Antibody edits against D,D-heptose 1,7-bisphosphate phosphatase

This site on D,D-heptose 1,7-bisphosphate phosphatase from Lactobacillaceae poses a mixed chemical problem. Two helices and the neighboring loops place basic side chains, nonpolar patches and backbone polar groups close together. An antibody has to cover the nonpolar surface while supplying partners for the polar groups it takes out of water.

The target sequence is: MNILNNYTTVFIDRDGTIGGNGHYQSLNDFELFPYALSSIARLKAHGMSVFALSNQTHIEKGDMNYYDFFNSLIRMGFDDAFICPHSEQTNCNCRKPKKGLIEQAHRKYNFQNKQSIIIGDRFSSDIQLAQNCQMLGIHVATGKFEPQYFIDNQNHQKKNIITVQNLENAVNYVLSN

The starting antibody Fv is: VH: QVQLQESGPGLVKPSETLSLTCTVSGFSVRNNAVHWVRQAPGKGLEWLGVISGRGSPWYNTPFTSRLTISVDTSKNQFSLKLSSVTAADTAVYYCARLIQGGFDHWGQGTLVTVSS VL: EIVLTQSPDFQSVTPKEKVTITCRASQSVLQFLHWYQQKPDQSPKLLIKHASQLQSGIPSRFSGSGSGTDFTLTINSLEAEDAATYYCQQGVTVEVTFGQGTKLEIK

Here is the predicted structure of the unmutated complex.
């Protein structure tokens, strides 16, 4: 049974998903996984919109320039980027798993949540946001994977959540189903 | 129903620019990509490149210096330009849609002959 | 670049015979291997997606198998209308590649 028919839109986390180790790294220190750029390009070659979706607290802290971070994502091939710059203490509406970044995307683009996917390494932010928005969540085992959620996810198979080893596997899953 | 249709001049002089359009219907341009594939007479299929509905192109490596692919979403049109053509560029040119790794819909193709 | 090599390049076949066409990839394409039929003066027609998934409207005499690097297209009782050129295509990379083609003719 093909369960991914008619998906149009993919949101992808940065830290721990396309590169790095899940902790903050400066733009100069951040290393992409070997498959990261090709994974983004493959989705776009199938006509999907591919957006970056990131909590980047170091913008609020002053260690990271918003426009430098945004432009780095565009250079990787993302069609757009939705970025929360706040710490948790700011209690904003845009920090994942709150829905604010997805709401920003809806103001700018026409897409349906039921035809959308979030790919990320953190269950508590990325996958929880997919659940909150009734989107497919693809949890990757790179970065800050959160192993306890991997075990729980096997027990909750009916929650529209797929767990795979990395972003390349996530894209293969999307394009095969 | 999904439809793709190529159009453009059938004859192009050597050293000039080959220019084609692909007009599409039955799908959302912004949520799709169009690929260009050509076939020289009596030869196999050769992938040229792709552009997303958002204007992001990717070209087959041998063509990166000569090939431009673009999209006009207001006209539901994708365009191909191949500069500095020679007789080796004589081919049927197709536009096609890629879904789940396979090309499920193709245009009818248009023959472009490069000749004086 | 992933190179796809088909075998044979050409085959003259008798109706009702079983025909096997192979496609070998220079490196793994997983299951992202697709088969097309092309008749003279026509666009290619997708027969099989993902190595073995027969497309709607394609006769059941067509089948595909394989994964990784070695793939096979089979026609289990050739009909005259199956005279055509067949191509394999990989979709695991952005730069799509096709096999060189296998031409089937009726004896």
């Amino acid at each position: 049974m093909n369960i991914l028919n008619n998906y149009t839109t993919v949101f992808i986390d940065r830290d721990g998903t396309i590169g790095g180790n899940g902790h903050y790294q400066s733009l100069n220190d951040f290393e992409l996984f070997p498959y990261a750029l090709s994974s983004i390009a493959r989705l776009k070659a199938h006509g999907m919109s591919v957006f970056a979706l990131s909590n980047q607290t170091h913008i609020e802290k002053g260690d990271m320039n918003y426009y430098d971070f945004f432009n780095s994502l565009i250079r990787m091939g993302f069609d757009d980027a939705f970025i929360c710059p706040h710490s948790e203490q700011t209690n904003c509406n845009c920090r994942k798993p709150k829905k604010g970044l997805i709401e920003q995307a809806h103001r700018k683009y026409n897409f349906q949540n039921k035809q959308s996917i979030i790919i990320g390494d953190r269950f508590s932010s990325d996958i929880q946001l997919a659940q909150n928005c009734q989107m497919l969540g693809i949890h990757v085992a790179t970065g800050k994977f959160e192993p306890q959620y991997f075990i729980d996810n096997q027990n909750h198979q009916k929650k529209n959540i797929i767990t795979v080893q990395n972003l390349e596997n996530a894209v293969n899953y999307v394009l095969s189903n | 129903q999904v439809q793709l249709q190529e159009s453009g001049p059938g004859l192009v002089k050597p050293s000039e620019t080959l220019s084609l359009t692909c007009t599409v219907s039955g799908f959302s341009v912004r949520n799709n990509a169009v690929h260009w594939v050509r076939q020289a007479p009596g030869k196999g299929l050769e992938w040229l490149g792709v552009i997303s509905g958002r204007g992001s192109p990717w070209y087959n490596t041998p063509f990166t210096s000569r090939l431009t692919i673009s999209v006009d979403t207001s006209k539901n049109q994708f365009s191909l330009k191949l500069s500095s053509v020679t007789a080796a560029d004589t081919a049927v040119y197709y536009c096609a849609r890629l879904i789940q790794g396979g090309f499920d819909h193709w245009g009818q193709g248009t023959l472009v002959t490069v000749s004086s | 670049e992933i190179v796809l090599t088909q075998s044979p390049d050409f085959q003259s076949v008798t109706p009702k015979e079983k025909v096997t066409i192979t496609c070998r990839a220079s490196q793994s394409v997983l299951q992202f291997l697709h088969w097309y039929q092309q008749k003279p003066d026509q666009s290619p027609k997708l027969l099989i997606k993902h190595a073995s998934q027969l497309q709607s409207g394609i006769p059941s005499r067509f089948s595909g198998s394989g994964s990784g690097t070695d793939f096979t297209l089979t026609i289990n009782s050739l009909e005259a209308e199956d005279a055509a050129t067949y191509y394999c295509q990989q979709g695991v990379t952005v730069e799509v590649t096709f096999g060189q083609g296998t031409k089937l003719e009726i004896k």

Numbering runs sequentially along each chain and follows no antibody scheme. All structures and outcomes here come from computational prediction, and none from an experiment.

1. What follows from heavy-chain Leu98→Asp / light-chain Val92→Ala, where the leucine rests against target His46 and the valine's backbone hydrogen-bonds to target Arg42? The mutant ranks far worse than the start, and no reliable complex is predicted. Burying a charge in place of leucine may be costly, but the effects of the two edits cannot be separated.

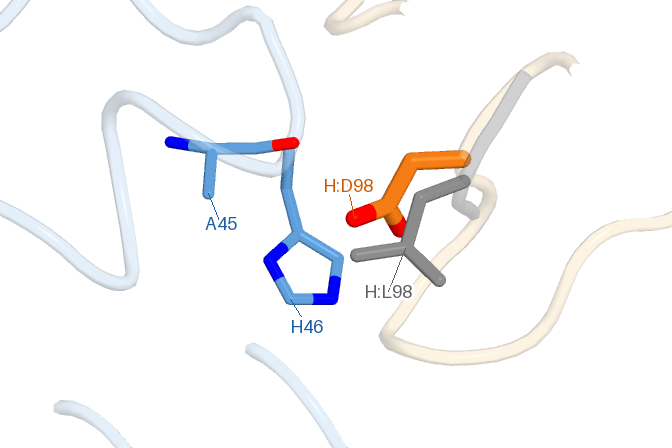
Heavy-chain Leu98→Asp is overlaid on the earlier pose beside target Ala45 and His46, with the old side chain gray, the new one orange and target residues blue. These views use one predicted model apiece and draw its polar contacts as dashes; the discussion ignores those that don't recur across predictions.

2. Heavy-chain Ala33 meets target Ala45, while heavy-chain Gln100 touches target Leu175 and hydrogen-bonds to the backbone of target Asn177. How does Ala33→Ile / Gln100→Ser fare? The pair is computed to be strongly unfavorable, leaving the antibody's placement uncertain. Isoleucine may crowd the helix and serine may fall short of glutamine's partners, though neither edit is tested alone.

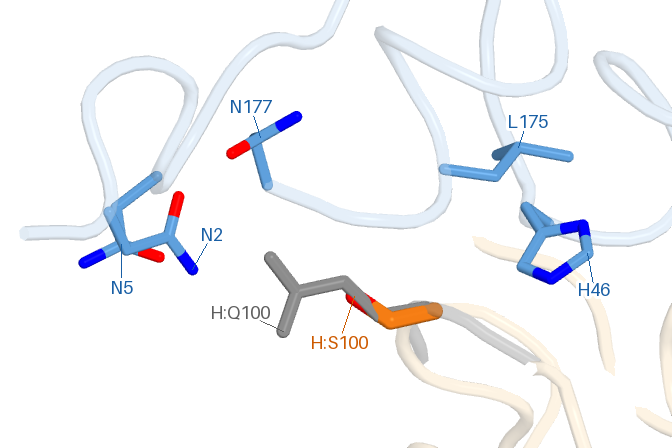
Heavy-chain Gln100→Ser is overlaid on the earlier pose near target His46, Leu175 and Asn177.

3. What if heavy-chain Gln100→Trp alone replaces the side chain that reaches target Leu175 and Asn177? This ranks far worse than the start. There is no dependable structure to inspect, but the large, rigid indole probably needs more room than this position offers.

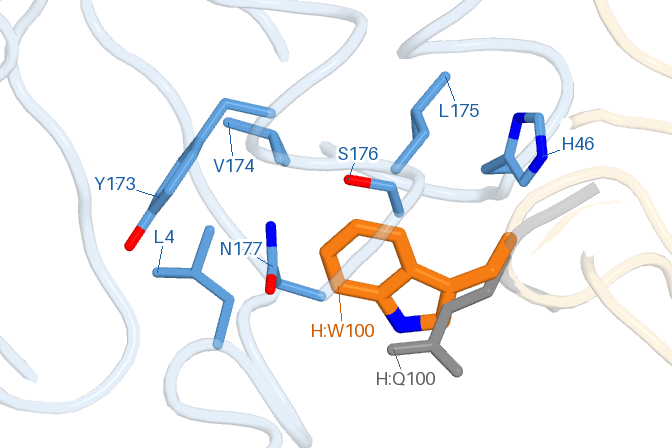
Heavy-chain Gln100→Trp is overlaid on the earlier pose near target His46, Leu175, Ser176 and Asn177.

4. Light-chain Val94 lies against target Ala41 and Arg42. What happens when it changes too, in heavy-chain Gln100→Trp / light-chain Val94→Arg? The result is strongly unfavorable in the computation, with no trustworthy arrangement of the complex. The new arginine could repel target Arg42, but tryptophan already causes a large loss by itself, so arginine's share is unknown.

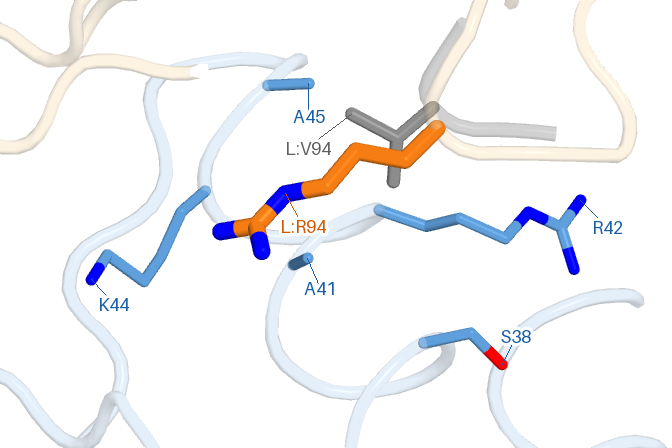
Light-chain Val94→Arg is overlaid on the earlier pose beside target Ser38, Ala41 and Arg42.

5. Heavy-chain Ile99 only grazes target His46, so what does Ile99→Arg do? The mutant ranks better and becomes the best design so far. Arginine also makes only marginal contact with His46, so the contacts do not explain the gain. Later mutants carry this edit.

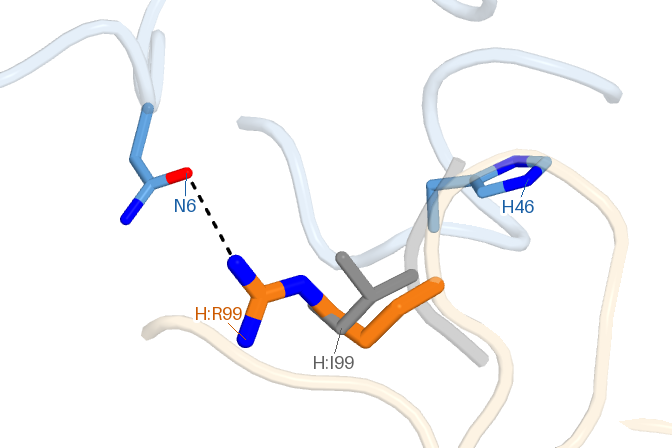
Heavy-chain Ile99→Arg is shown with target Asn6 and His46.

6. How does heavy-chain Ala33→Leu, on its own, affect the fit against target Ala45? It ranks far worse than the best design so far and yields no reliable binding geometry. The likely reason is that alanine's methyl group already fills the space, so leucine would hold the two surfaces apart.

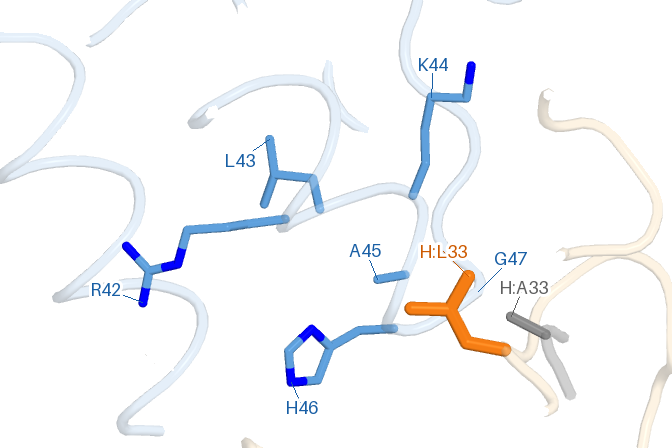
Heavy-chain Ala33→Leu is overlaid on the earlier pose near target Lys44, Ala45, His46 and Gly47.

7. Heavy-chain Arg54 hydrogen-bonds to target Ser49 and leans on target Asp79 and Tyr109. What comes of Arg54→Lys? The edit is computed to be unfavorable and is dropped. Lysine keeps the Ser49 bond and the Asp79 contact but loses Tyr109, while light-chain Gln31 gains a hydrogen bond to target Ser176. With the charge unchanged, losing the flat guanidinium group near the tyrosine may account for the cost.

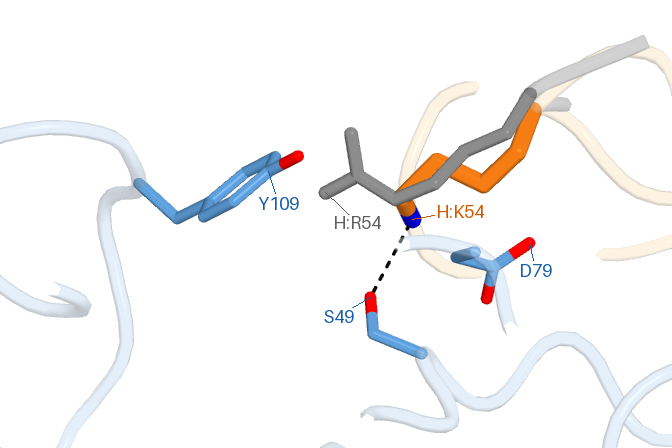
Heavy-chain Arg54→Lys is shown with target Ser49, Asp79 and Tyr109.

8. What is the effect of light-chain Phe32→Asn, which removes a ring lying across target Asn172 and Leu175? The ranking hardly moves, and phenylalanine stays. Asparagine gives up both contacts and merely brushes target Arg42, which suggests that the aromatic packing is dispensable in this design.

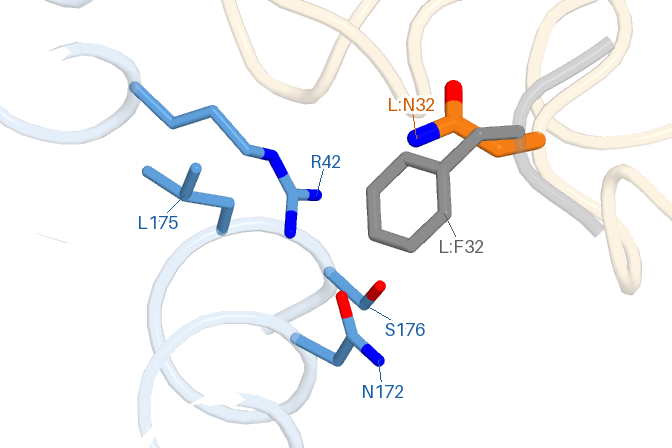
Light-chain Phe32→Asn is shown with target Arg42, Asn172, Leu175 and Ser176.

9. In the best design so far, heavy-chain Gln100 hydrogen-bonds to the backbone of target Asn177. Where does Gln100→Pro rank? It ranks better and is carried forward. Proline sits against target Leu175, light-chain His50 gains a hydrogen bond to that leucine's backbone, and the backbone of light-chain Gly91 gains one to target Arg42. The backbone bond from heavy-chain Gly101 to target His46 is lost. Proline's compact ring may shape the loop and supply nonpolar contact without tryptophan's bulk.

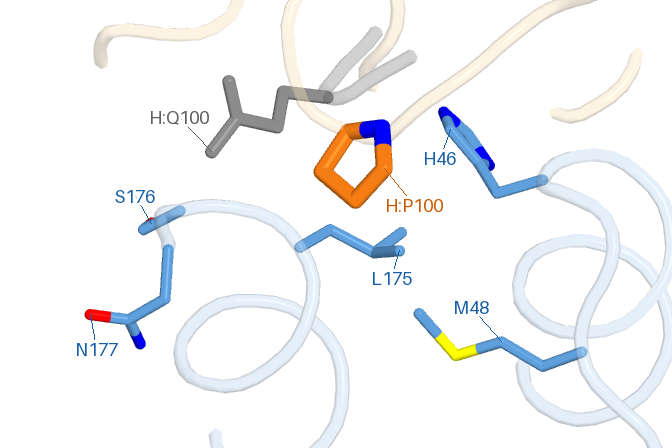
Heavy-chain Gln100→Pro is shown with target His46, Met48, Leu175 and Asn177.

10. Light-chain Leu30 scarcely reaches target Asn172. How does Leu30→Met compare? It is computed to be about neutral, so leucine is retained. Methionine does settle against Asn172, but a flexible nonpolar chain meeting a polar amide probably adds little.

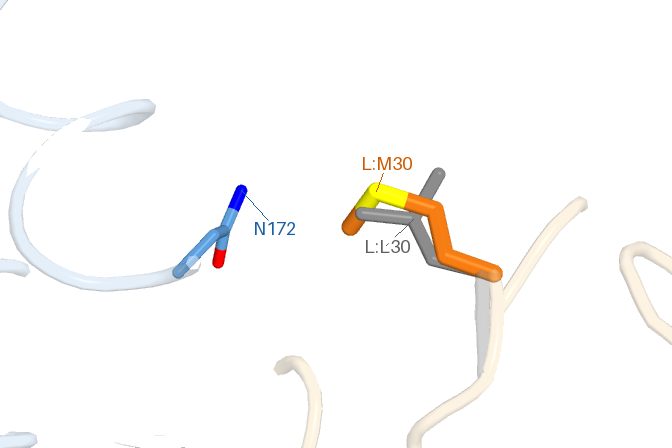
Light-chain Leu30→Met is shown with target Asn172.

11. What about heavy-chain Ala33→Thr / light-chain Val94→Gly, which changes the alanine facing target Ala45 and the valine covering target Ala41 and Arg42? This mutant ranks far worse, and its position on the target cannot be predicted with confidence. Branched threonine may crowd its site, as leucine seems to, while glycine removes a packing side chain. Either or both could be responsible.

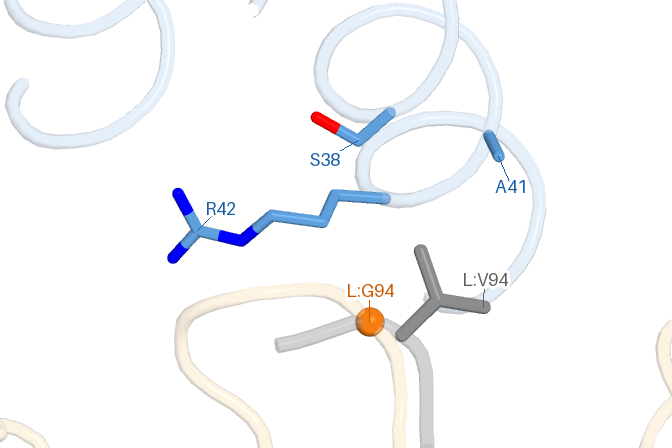
Light-chain Val94→Gly is overlaid on the earlier pose beside target Ser38, Ala41 and Arg42.

12. Heavy-chain Arg54 still engages target Ser49, Asp79 and Tyr109, and light-chain Gly91 bonds through its backbone to target Arg42. What does heavy-chain Arg54→Asn / light-chain Gly91→Asp bring? The pair is computed to be favorable, and both edits are kept. Asparagine retains only a faint contact with Asp79. Aspartate preserves the backbone bond and adds packing and a hydrogen bond with target His46, while light-chain Val94 now reaches target Ser38. A carboxylate suits this histidine- and arginine-bearing patch and may outweigh the lost contacts, although no mutant isolates it.

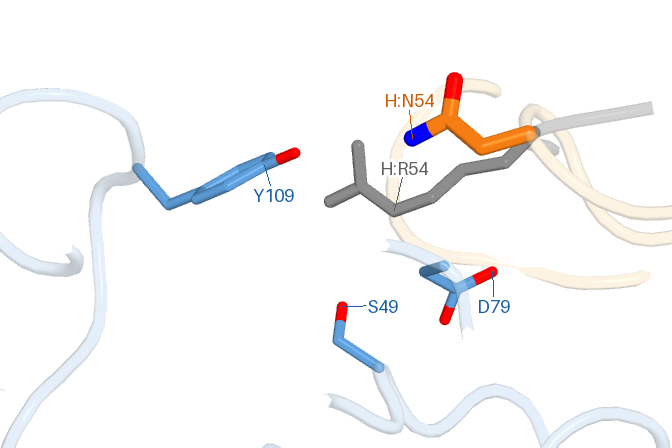
Heavy-chain Arg54→Asn is shown with target Ser49, Asp79 and Tyr109.

13. Light-chain Phe32 now spans target Asn172, Leu175 and Ser176. How does Phe32→Trp turn out? It ranks far worse than the best design so far. Tryptophan touches the same residues, but light-chain Val94 loses target Ser38. The larger ring may shift the light chain, though so small a contact change does not fully explain the drop.

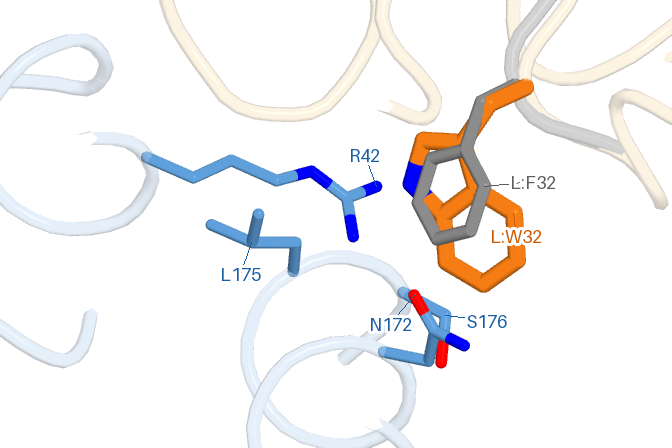
Light-chain Phe32→Trp is shown with target Arg42, Asn172, Leu175 and Ser176.

14. What results from heavy-chain Leu98→Tyr, at the leucine resting on target His46? The edit is computed to be strongly unfavorable, and leucine stays. Tyrosine still lies against His46, so the contacts offer no clear cause. Its bulk or its hydroxyl may fit poorly in a space suited to an aliphatic side chain.

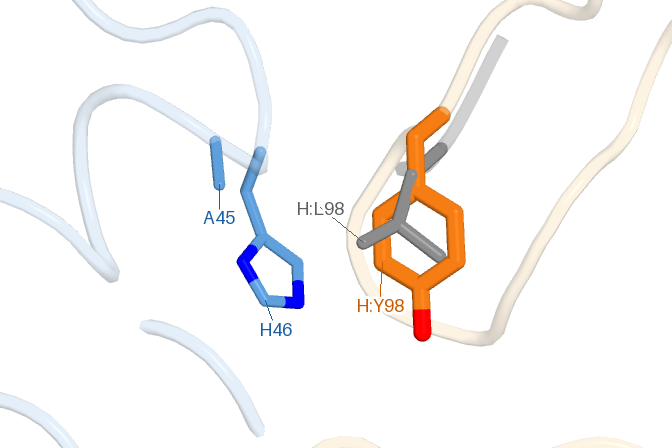
Heavy-chain Leu98→Tyr is shown with target Ala45 and His46.

The overall best design is mutant 12, which ranks far better than the start and has a confidently predicted interface. It combines heavy-chain Arg54→Asn / Ile99→Arg / Gln100→Pro with light-chain Gly91→Asp.

Its sequence is: VH: QVQLQESGPGLVKPSETLSLTCTVSGFSVRNNAVHWVRQAPGKGLEWLGVISGNGSPWYNTPFTSRLTISVDTSKNQFSLKLSSVTAADTAVYYCARLRPGGFDHWGQGTLVTVSS VL: EIVLTQSPDFQSVTPKEKVTITCRASQSVLQFLHWYQQKPDQSPKLLIKHASQLQSGIPSRFSGSGSGTDFTLTINSLEAEDAATYYCQQDVTVEVTFGQGTKLEIK

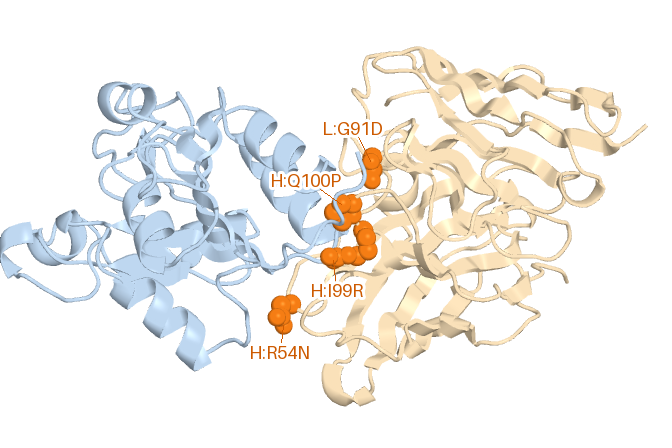
The whole final complex is shown with the target pale blue, the antibody pale orange and the side chains that differ from the start as orange spheres.

The predictions favor a close fit around the target helix running through Ala41, Arg42, Ala45 and His46. Target Ala45 is met by small heavy-chain Ala33, along with heavy-chain His35 and Val50. Target His46 is surrounded by aliphatic heavy-chain Leu98, compact heavy-chain Pro100 and hydrogen-bonding light-chain Asp91, and in the final model heavy-chain Arg99 bonds to its backbone. Heavy-chain Trp58 and light-chain Val94 give nonpolar cover to target Ala41, while the backbones of light-chain Asp91 and Val92 hold target Arg42.

On the other helix, light-chain Phe32 and His50 meet target Leu175 and Ser176, although asparagine serves about as well as the phenylalanine where it is tried. At heavy-chain 54, arginine is preferred to lysine, yet asparagine is accepted alongside light-chain Asp91. The predictions most clearly disfavor added bulk at heavy-chain 33, 98 and 100 and light-chain 32, even where the larger residue keeps the same contacts.